Nanobody design against a FeoA family protein

The target is a FeoA family protein from Eggerthellaceae: MKLSDARTGSAHTITACHASGPARARLDSLGLVVGERVDVLSSSWAGLILEIKGSRLALCKAVADTMEVSA

The starting binder is this nanobody, numbered sequentially rather than by an antibody scheme: QVQLQESGGGLVQAGGSLRLSCAVSGSTSDIGITGWYRQAPGKQREFVASIDSGGTTKYRDSVKGRFTISRDNAKNTVYLQMNSLKPEDTAVYYCNAVPQVVRLRDGPWRYWGQGTQVTVSS

This is the structural model for those sequences.
Amino acid sequence: MKLSDARTGSAHTITACHASGPARARLDSLGLVVGERVDVLSSSWAGLILEIKGSRLALCKAVADTMEVSA
Amino acid sequence: QVQLQESGGGLVQAGGSLRLSCAVSGSTSDIGITGWYRQAPGKQREFVASIDSGGTTKYRDSVKGRFTISRDNAKNTVYLQMNSLKPEDTAVYYCNAVPQVVRLRDGPWRYWGQGTQVTVSS
Repeated sequence: MKLSDARTGSAHTITACHASGPARARLDSLGLVVGERVDVLSSSWAGLILEIKGSRLALCKAVADTMEVSA
Repeated sequence: QVQLQESGGGLVQAGGSLRLSCAVSGSTSDIGITGWYRQAPGKQREFVASIDSGGTTKYRDSVKGRFTISRDNAKNTVYLQMNSLKPEDTAVYYCNAVPQVVRLRDGPWRYWGQGTQVTVSS
């Protein structure tokens, strides 16, 4: 499923990332890589707030659309 | 790290037009969505329009067909063309930007401009 469709309070594992270039490099440097567990702390029209290894990240919906996660 | 500066507000008669500009500076490659909100005195701030990095636009129903949001990537500027203005469009208009991704310790996840006043007289 796409990360952008994940609901508040859900947890998932990243299965694919379709971003490229500098956007992919930034996602990689923040730990948003295939195989990583993410907790969705909130999901709204503006984007998602995630938790990964104790760090909180905010992603806009457009970037979340490039990420796939386990159901 | 991202700064927003609105311009183009003013006083206009009903039926008139204005074009608002939002100049985006700083780490502009990090922006995923840019948009406009407005707030009239005594009312809640309300969504007007947005454009994402892929060019997808969204509009509040009451402005659809009258307002057009667009982006000039070379100038890092987002525009709101407002046509057929009505007195109920009177408000302070705020530019808003949402980062593609940000670590919350490193900055806010939304950026706001200072606002520009739009007044539509009858």

All structures and binding outcomes here are computer predictions, not measurements.

1. The binder's Val102, in CDR3, shares a backbone hydrogen bond with the target's Ala58. Does Val102Phe make a better, worse or equivalent binder? A worse one, by prediction, so the starting design is still the current lead. The variant cannot be placed reliably on the target. A rigid ring may be hard to accommodate where the two backbones meet.

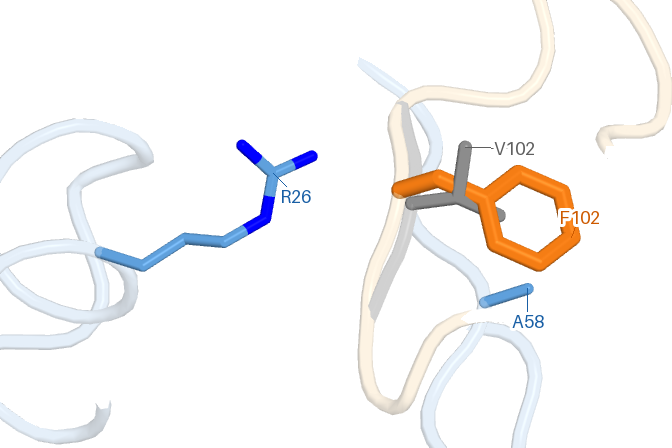
Val102Phe beside the target's Arg26 and Ala58, with the old side chain gray, the new one orange and target residues blue. These views use one predicted model apiece and draw its polar contacts as dashes; the description keeps to bonds found in a majority of the models.

2. Arg110, in the binder's CDR3, only grazes the target's Trp45 and Ala46. Is Arg110Trp an improvement or a regression? Neither: it is predicted to perform on par, and Arg110 stays. The tryptophan rests against both target residues, but fuller contact alone is apparently not enough to matter here.

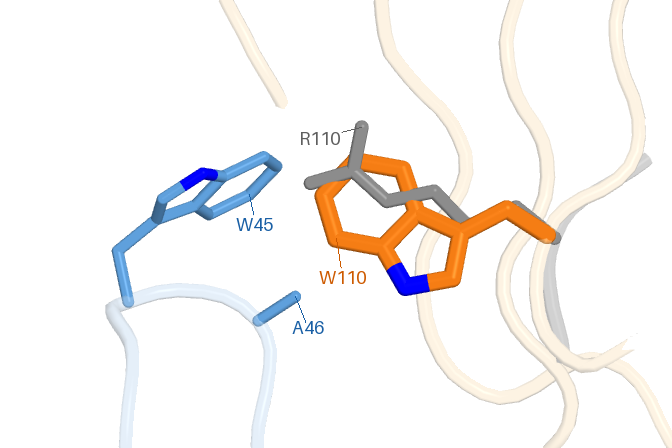
Arg110Trp with the target's Trp45 and Ala46.

3. The binder's Leu104, in CDR3, lies against the target's Ile49 and Arg56 and makes a backbone hydrogen bond with Arg56. Is the effect of Leu104Pro on affinity positive, negative or null? The predicted effect is negative, and leucine is kept. No dependable binding arrangement emerges. Proline lacks a backbone NH and the reach of leucine, so it could compromise both the hydrogen bonding and the side-chain fit.

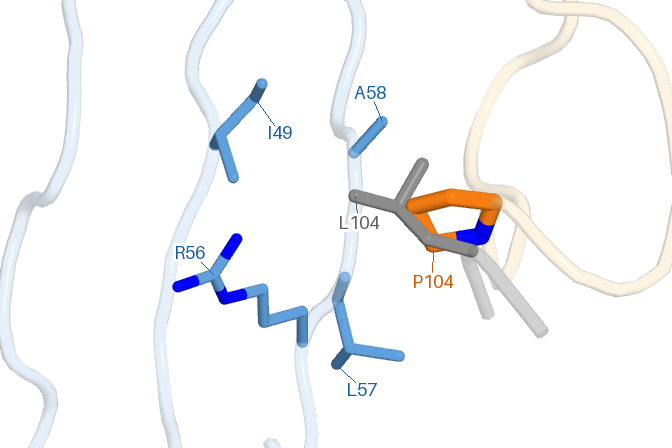
Leu104Pro with the target's Ile49, Arg56, Leu57 and Ala58.

4. Would Leu104Phe, replacing the same binder leucine that meets the target's Ile49 and Arg56, help or hurt the interaction? It is expected to hurt, and the current lead stands. The binder's placement is again uncertain. Phenylalanine is hydrophobic and retains the backbone NH, which suggests that the shape of the side chain matters too.

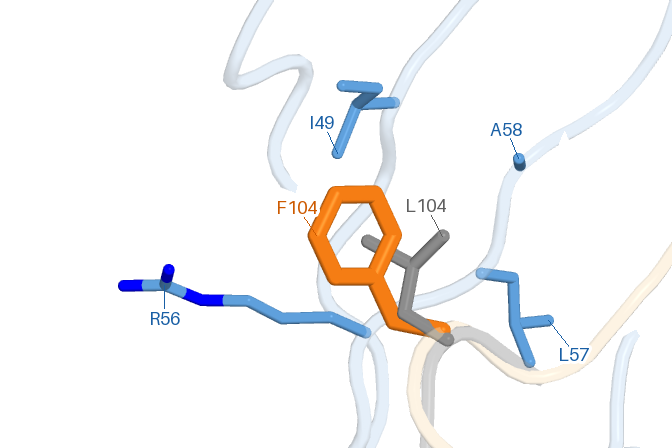
Leu104Phe with the target's Ile49, Arg56, Leu57 and Ala58.

5. Gln100, in the binder's CDR3, hydrogen-bonds to the target's Arg26, pairs backbone to backbone with Cys60 and touches Val63. What does Gln100Glu do to affinity? It leaves the computed affinity about unchanged, so glutamine stays. Glutamate forms a salt bridge with Arg26 and preserves the other contacts. The cost of stripping water from a charged group may cancel the added attraction.

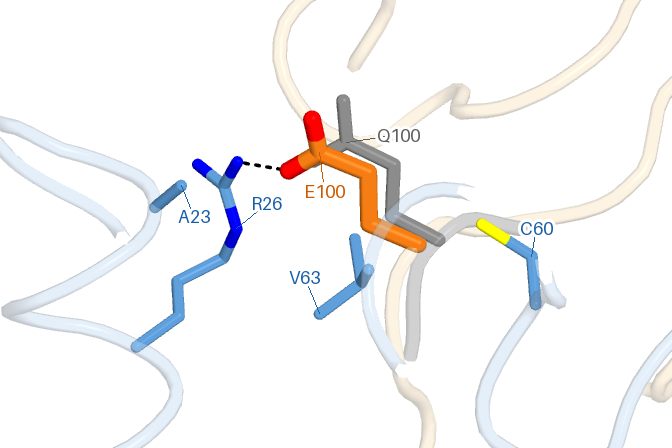
Gln100Glu with the target's Ala23, Arg26, Cys60 and Val63.

6. The binder's Val101, in CDR3, nestles among the target's Arg26, Leu27, Leu30 and Leu59. Would Val101Asn loosen the binder's grip? Yes, it is predicted to weaken binding, and valine is retained. The variant finds no convincing position on the target. A polar amide is probably a poor match for a patch of leucine side chains, which offer it no hydrogen-bond partners.

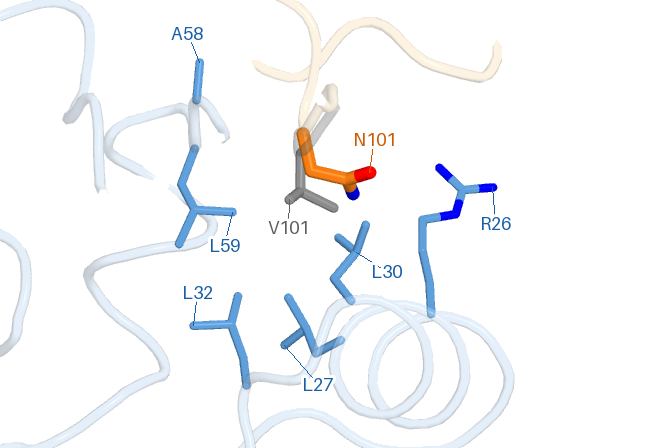
Val101Asn with the target's Arg26, Leu27, Leu30, Leu32, Ala58 and Leu59.

7. Take Arg110Asn, at the binder position that brushes the target's Trp45 and Ala46: better, worse or equivalent? Equivalent in the prediction, so the current lead is unchanged. Asparagine makes no lasting target contact, while the binder's Val101 gains a backbone hydrogen bond to the target's Arg26. The arginine at 110 seems to contribute little.

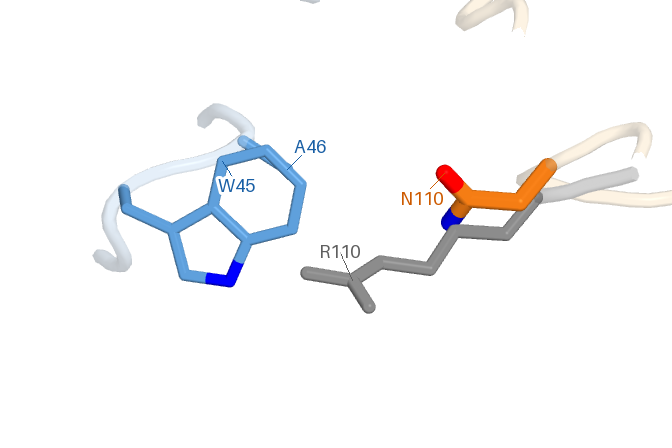
Arg110Asn with the target's Trp45 and Ala46.

8. Is Arg110Leu an improvement or a regression over the binder's arginine, with its faint contact to the target's Trp45 and Ala46? A predicted improvement, and this variant becomes the current lead. Leucine settles against Trp45, and the binder's neighboring Trp109 gains contact with the target's Ile49. A medium-sized, uncharged side chain may help this part of CDR3 seat itself.

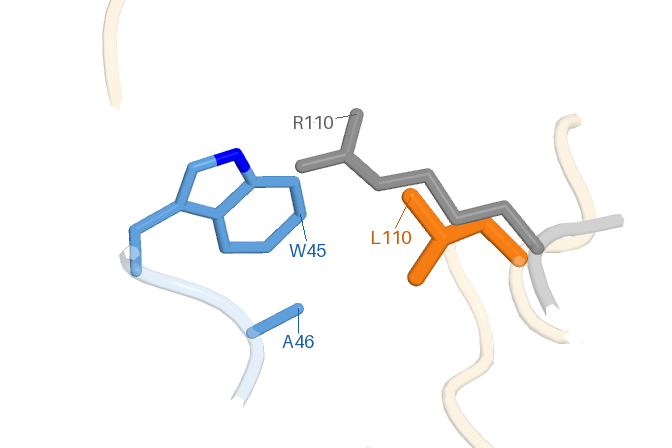
Arg110Leu with the target's Trp45 and Ala46.

9. In CDR1, the binder's Ile33 meets the target's Cys60 and Ala62. In CDR3, Val98 meets the target's Ala46 and Cys60, and Trp109 covers Ala46, Gly47, Ile49, Ala58 and Leu59. Is the effect of Ile33Glu + Val98Asp + Trp109Thr positive, negative or null? Strongly negative for predicted affinity, so none is kept. No trustworthy complex is obtained. Two charges arrive on largely nonpolar surface and a broad ring disappears; any of these could be responsible.

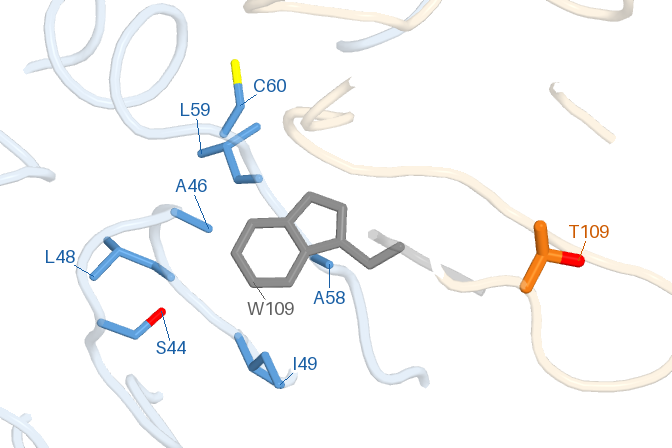
Trp109Thr, with the variant laid onto the earlier design's pose, near the target's Ala46, Ile49, Ala58, Leu59 and Cys60.

10. The binder's Pro99, in CDR3, makes only glancing contact with the target's Cys60. Would Pro99Val help or hurt? It is predicted to help, and Val99 joins Leu110 in the current lead. Valine's contact with Cys60 is just as faint, so the contacts do not explain the gain. Removing proline's ring might let the loop adopt a more suitable shape.

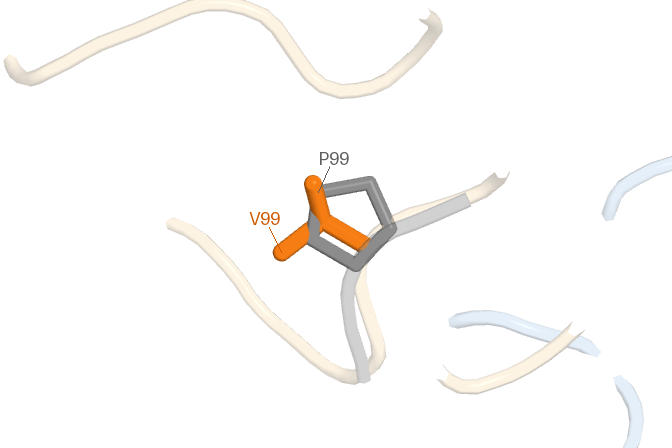
Pro99Val, with no target residue close enough to be drawn.

11. The binder's Leu110 rests on the target's Trp45. What does Leu110His do to affinity? The modelled affinity stays about the same, and leucine remains. Histidine gives up the Trp45 contact and only skims the target's Ala46. Leucine's earlier advantage therefore probably does not come simply from touching Trp45.

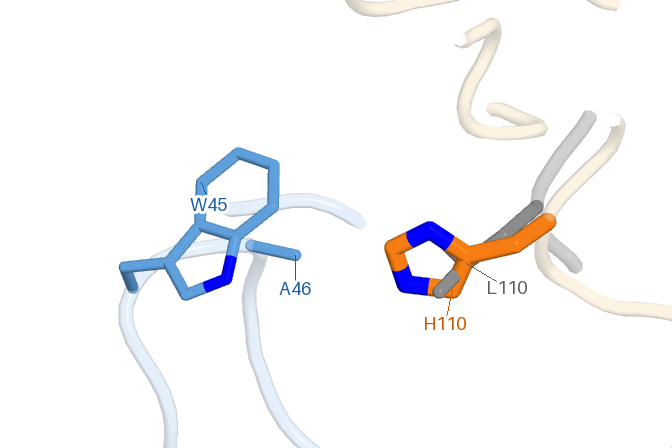
Leu110His with the target's Trp45 and Ala46.

12. In the current lead, Leu104 contacts the target's Ile49, Arg56 and Ala58 and keeps its backbone bond with Arg56. Would Leu104Tyr weaken the binder's hold? Yes, according to the prediction, so leucine stays. Tyrosine preserves both interactions with Arg56 but loses Ile49 and Ala58; elsewhere, the binder's Ile33 gains the target's Ala62. Together with the phenylalanine trial, this suggests that a flat ring fits here less well than leucine's branched chain.

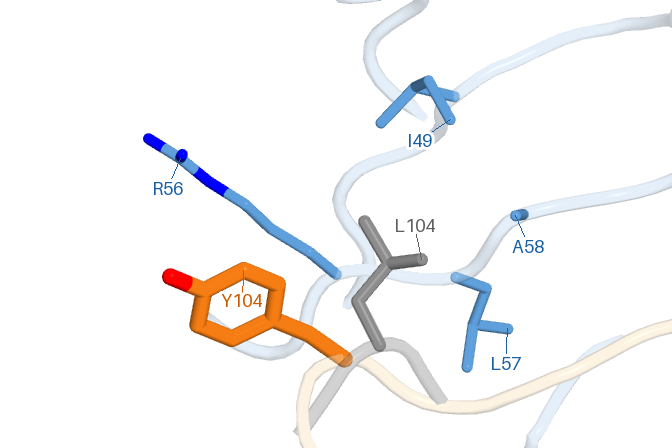
Leu104Tyr with the target's Ile49, Arg56, Leu57 and Ala58.

13. The binder's Gln100 still hydrogen-bonds to the target's Arg26 and to the Cys60 backbone, and touches Val63. Does Gln100Asp give a better, worse or equivalent binder? A roughly equivalent one, as computed, and it is not adopted. Aspartate makes a salt bridge with Arg26 and keeps the backbone bond but loses Val63, while the binder's Ile33 picks up the target's Ala62. As with glutamate, charge pairing appears to add no net benefit.

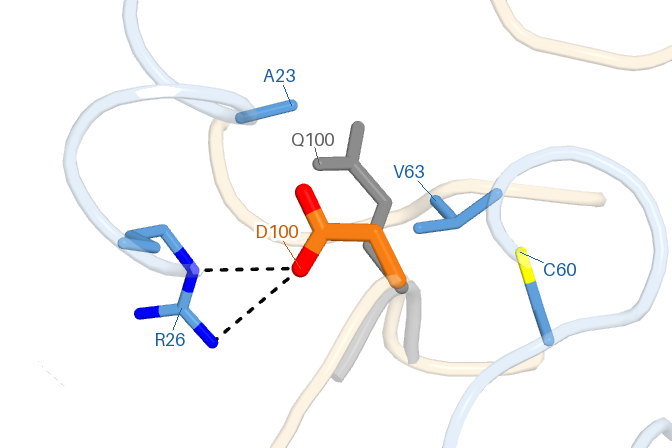
Gln100Asp with the target's Ala23, Arg26, Cys60 and Val63.

14. The binder's Val98 sits against the target's Trp45, Ala46 and Cys60. Is Val98His a step forward or back? Neither: predicted binding is on par, and valine is kept. Histidine holds on to Trp45 and Ala46 but not Cys60, so that last contact looks dispensable at this position.

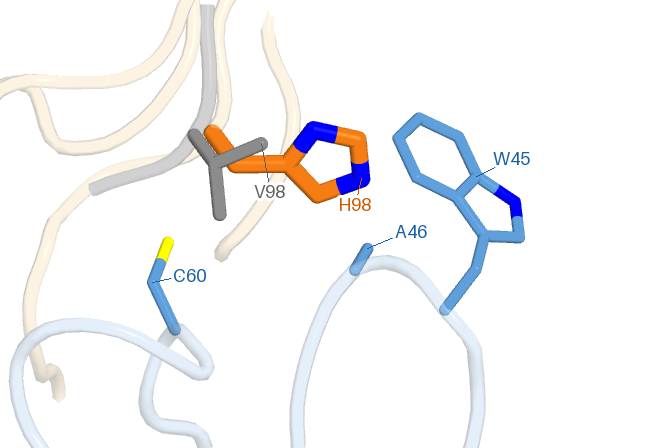
Val98His with the target's Trp45, Ala46 and Cys60.

15. In the binder's CDR3, Val98 contacts the target's Trp45, Ala46 and Cys60, Val99 grazes Cys60, and Gln100 engages Arg26, Cys60 and Val63. Is the effect of Val98Pro + Val99Ala + Gln100Lys positive, negative or null? The predicted effect is sharply negative, and the current lead stands. Pro98 loses Trp45 and Ala99 still grazes Cys60. Lys100 keeps the backbone bond and touches Cys60 and Val63, but loses the bond to Arg26. The binder's Ile33, Phe47 and Ser50 now meet the target's Trp45, while Ile33 leaves Cys60 and the binder's Asp52 leaves Ala62. Repulsion between lysine and Arg26, or a loop reshaped by proline, could explain this shift, but no replacement is tested alone.

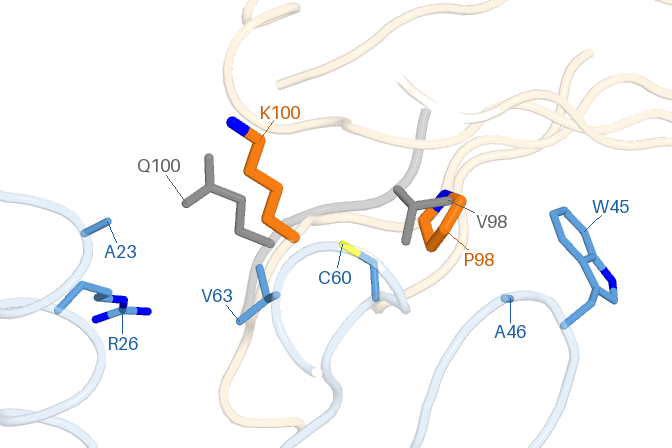
Gln100Lys + Val98Pro with the target's Arg26, Trp45, Ala46, Cys60 and Val63.

16. Gly32, in the binder's CDR1, lightly brushes the target's Cys60 and Ala62. Would Gly32Asn help or hurt? It is expected to hurt greatly, so glycine stays. Asparagine makes no persistent target contact. The binder's Gln100 gains contact with Cys60, but its Ile33, Asp52 and Val98 lose the target's Cys60, Ala62 and Ala46, respectively. Glycine's small size or backbone freedom may be what lets these residues sit properly.

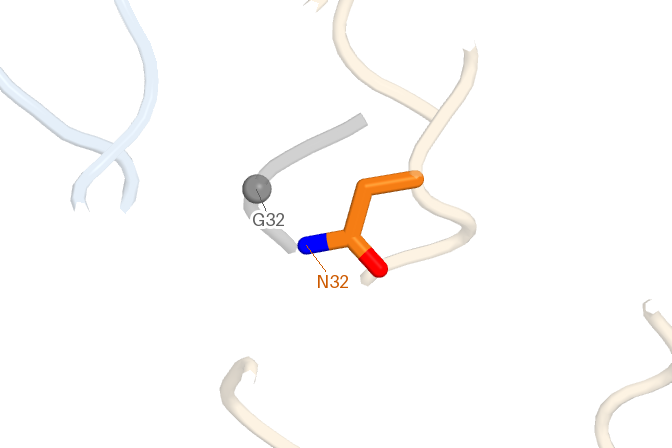
Gly32Asn, with the old binder laid onto the new pose and no target residue close enough to be drawn.

17. The binder's Ile33 leans on the target's Cys60, Val99 skims it, and Gln100 engages Arg26, Cys60 and Val63. What does Ile33Ala + Val99Pro + Gln100Glu do to affinity? It lowers the predicted affinity, and none is carried forward. Ala33 has no stable target contact, Pro99 skims Cys60, and Glu100 forms its salt bridge with Arg26 while keeping the other contacts. The binder's Val98 also loses the target's Ala46. Glutamate alone was neutral earlier and proline undoes a gain, so the likelier causes lie at 99 and 33.

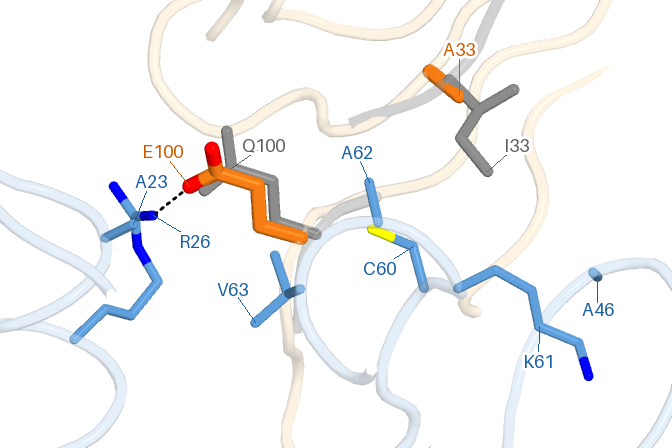
Gln100Glu + Ile33Ala with the target's Arg26, Cys60, Ala62 and Val63.

18. The binder's Ser29, in CDR1, grazes the target's Arg26, Val102 bonds to the Ala58 backbone, and Leu110 rests on Trp45. Would Ser29Glu + Val102Met + Leu110Ile weaken the binder's grip? No, it is predicted to strengthen it, and all three enter the current lead. Glu29 makes no consistent target contact, Met102 keeps the backbone bond, and Ile110 touches both Trp45 and Ala46. Flexible methionine may fit where phenylalanine did not, and glutamate may feel a distant attraction to Arg26, but the gain cannot be assigned to one replacement.

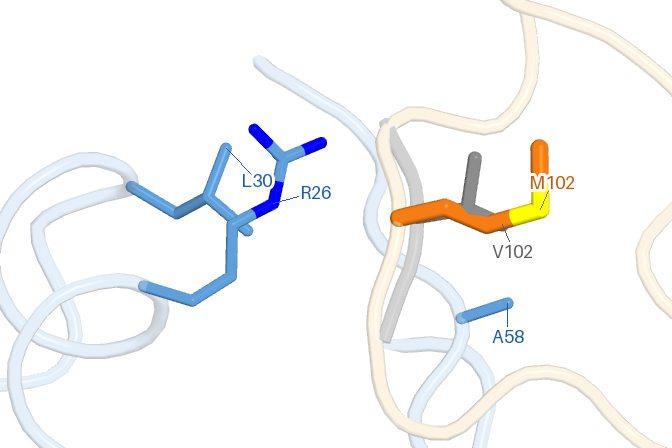
Val102Met with the target's Arg26, Leu30 and Ala58.

The best design overall carries Ser29Glu + Pro99Val + Val102Met + Arg110Ile relative to the start. It is predicted to bind far better than the starting nanobody, with a confidently modelled interface.

Its sequence is: QVQLQESGGGLVQAGGSLRLSCAVSGSTEDIGITGWYRQAPGKQREFVASIDSGGTTKYRDSVKGRFTISRDNAKNTVYLQMNSLKPEDTAVYYCNAVVQVMRLRDGPWIYWGQGTQVTVSS

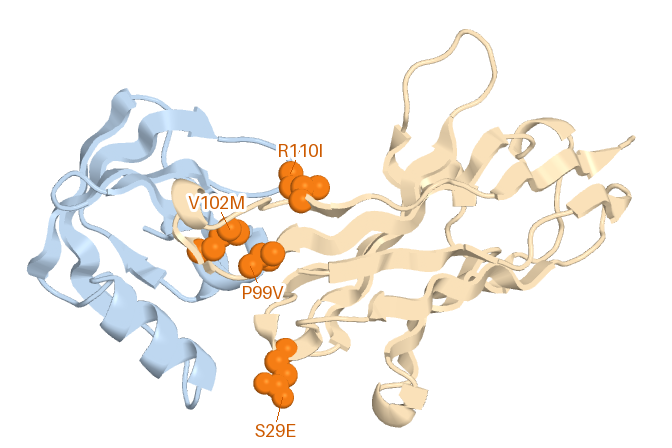
The whole final complex, with the target pale blue, the binder pale orange and side chains that differ from the start as orange spheres.

Against this target, the predictions favor a CDR3 that runs along the target's strand, with binder positions 100, 102 and 104 making backbone hydrogen bonds to Cys60, Ala58 and Arg56. Nonpolar side chains accompany this pairing: the binder's Val101 among the target's Leu27, Leu30 and Leu59, Leu104 against Ile49, and Trp109 across Ala46 to Ile49, Ala58 and Leu59. The binder's Ile33 and Asp52 cover the target's Ala62, while its Tyr37, Val98, Ile110 and Trp112 gather around the target's Trp45.

The predictions also favor glycine at binder position 32 and valine over proline at 99. There is latitude elsewhere: 98 accepts valine or histidine, 100 glutamine or an acid, and 102 valine or methionine. Position 110 tolerates many side chains, with leucine, isoleucine and histidine appearing in the stronger predicted binders.

The replacements to avoid, by these predictions, are asparagine at 32 or 101, phenylalanine at 102, and proline, phenylalanine or tyrosine at 104. Acids at 33 and 98, alanine at 33, proline at 98, alanine at 99, lysine at 100 and threonine at 109 are suspect, though they were tried only in combinations.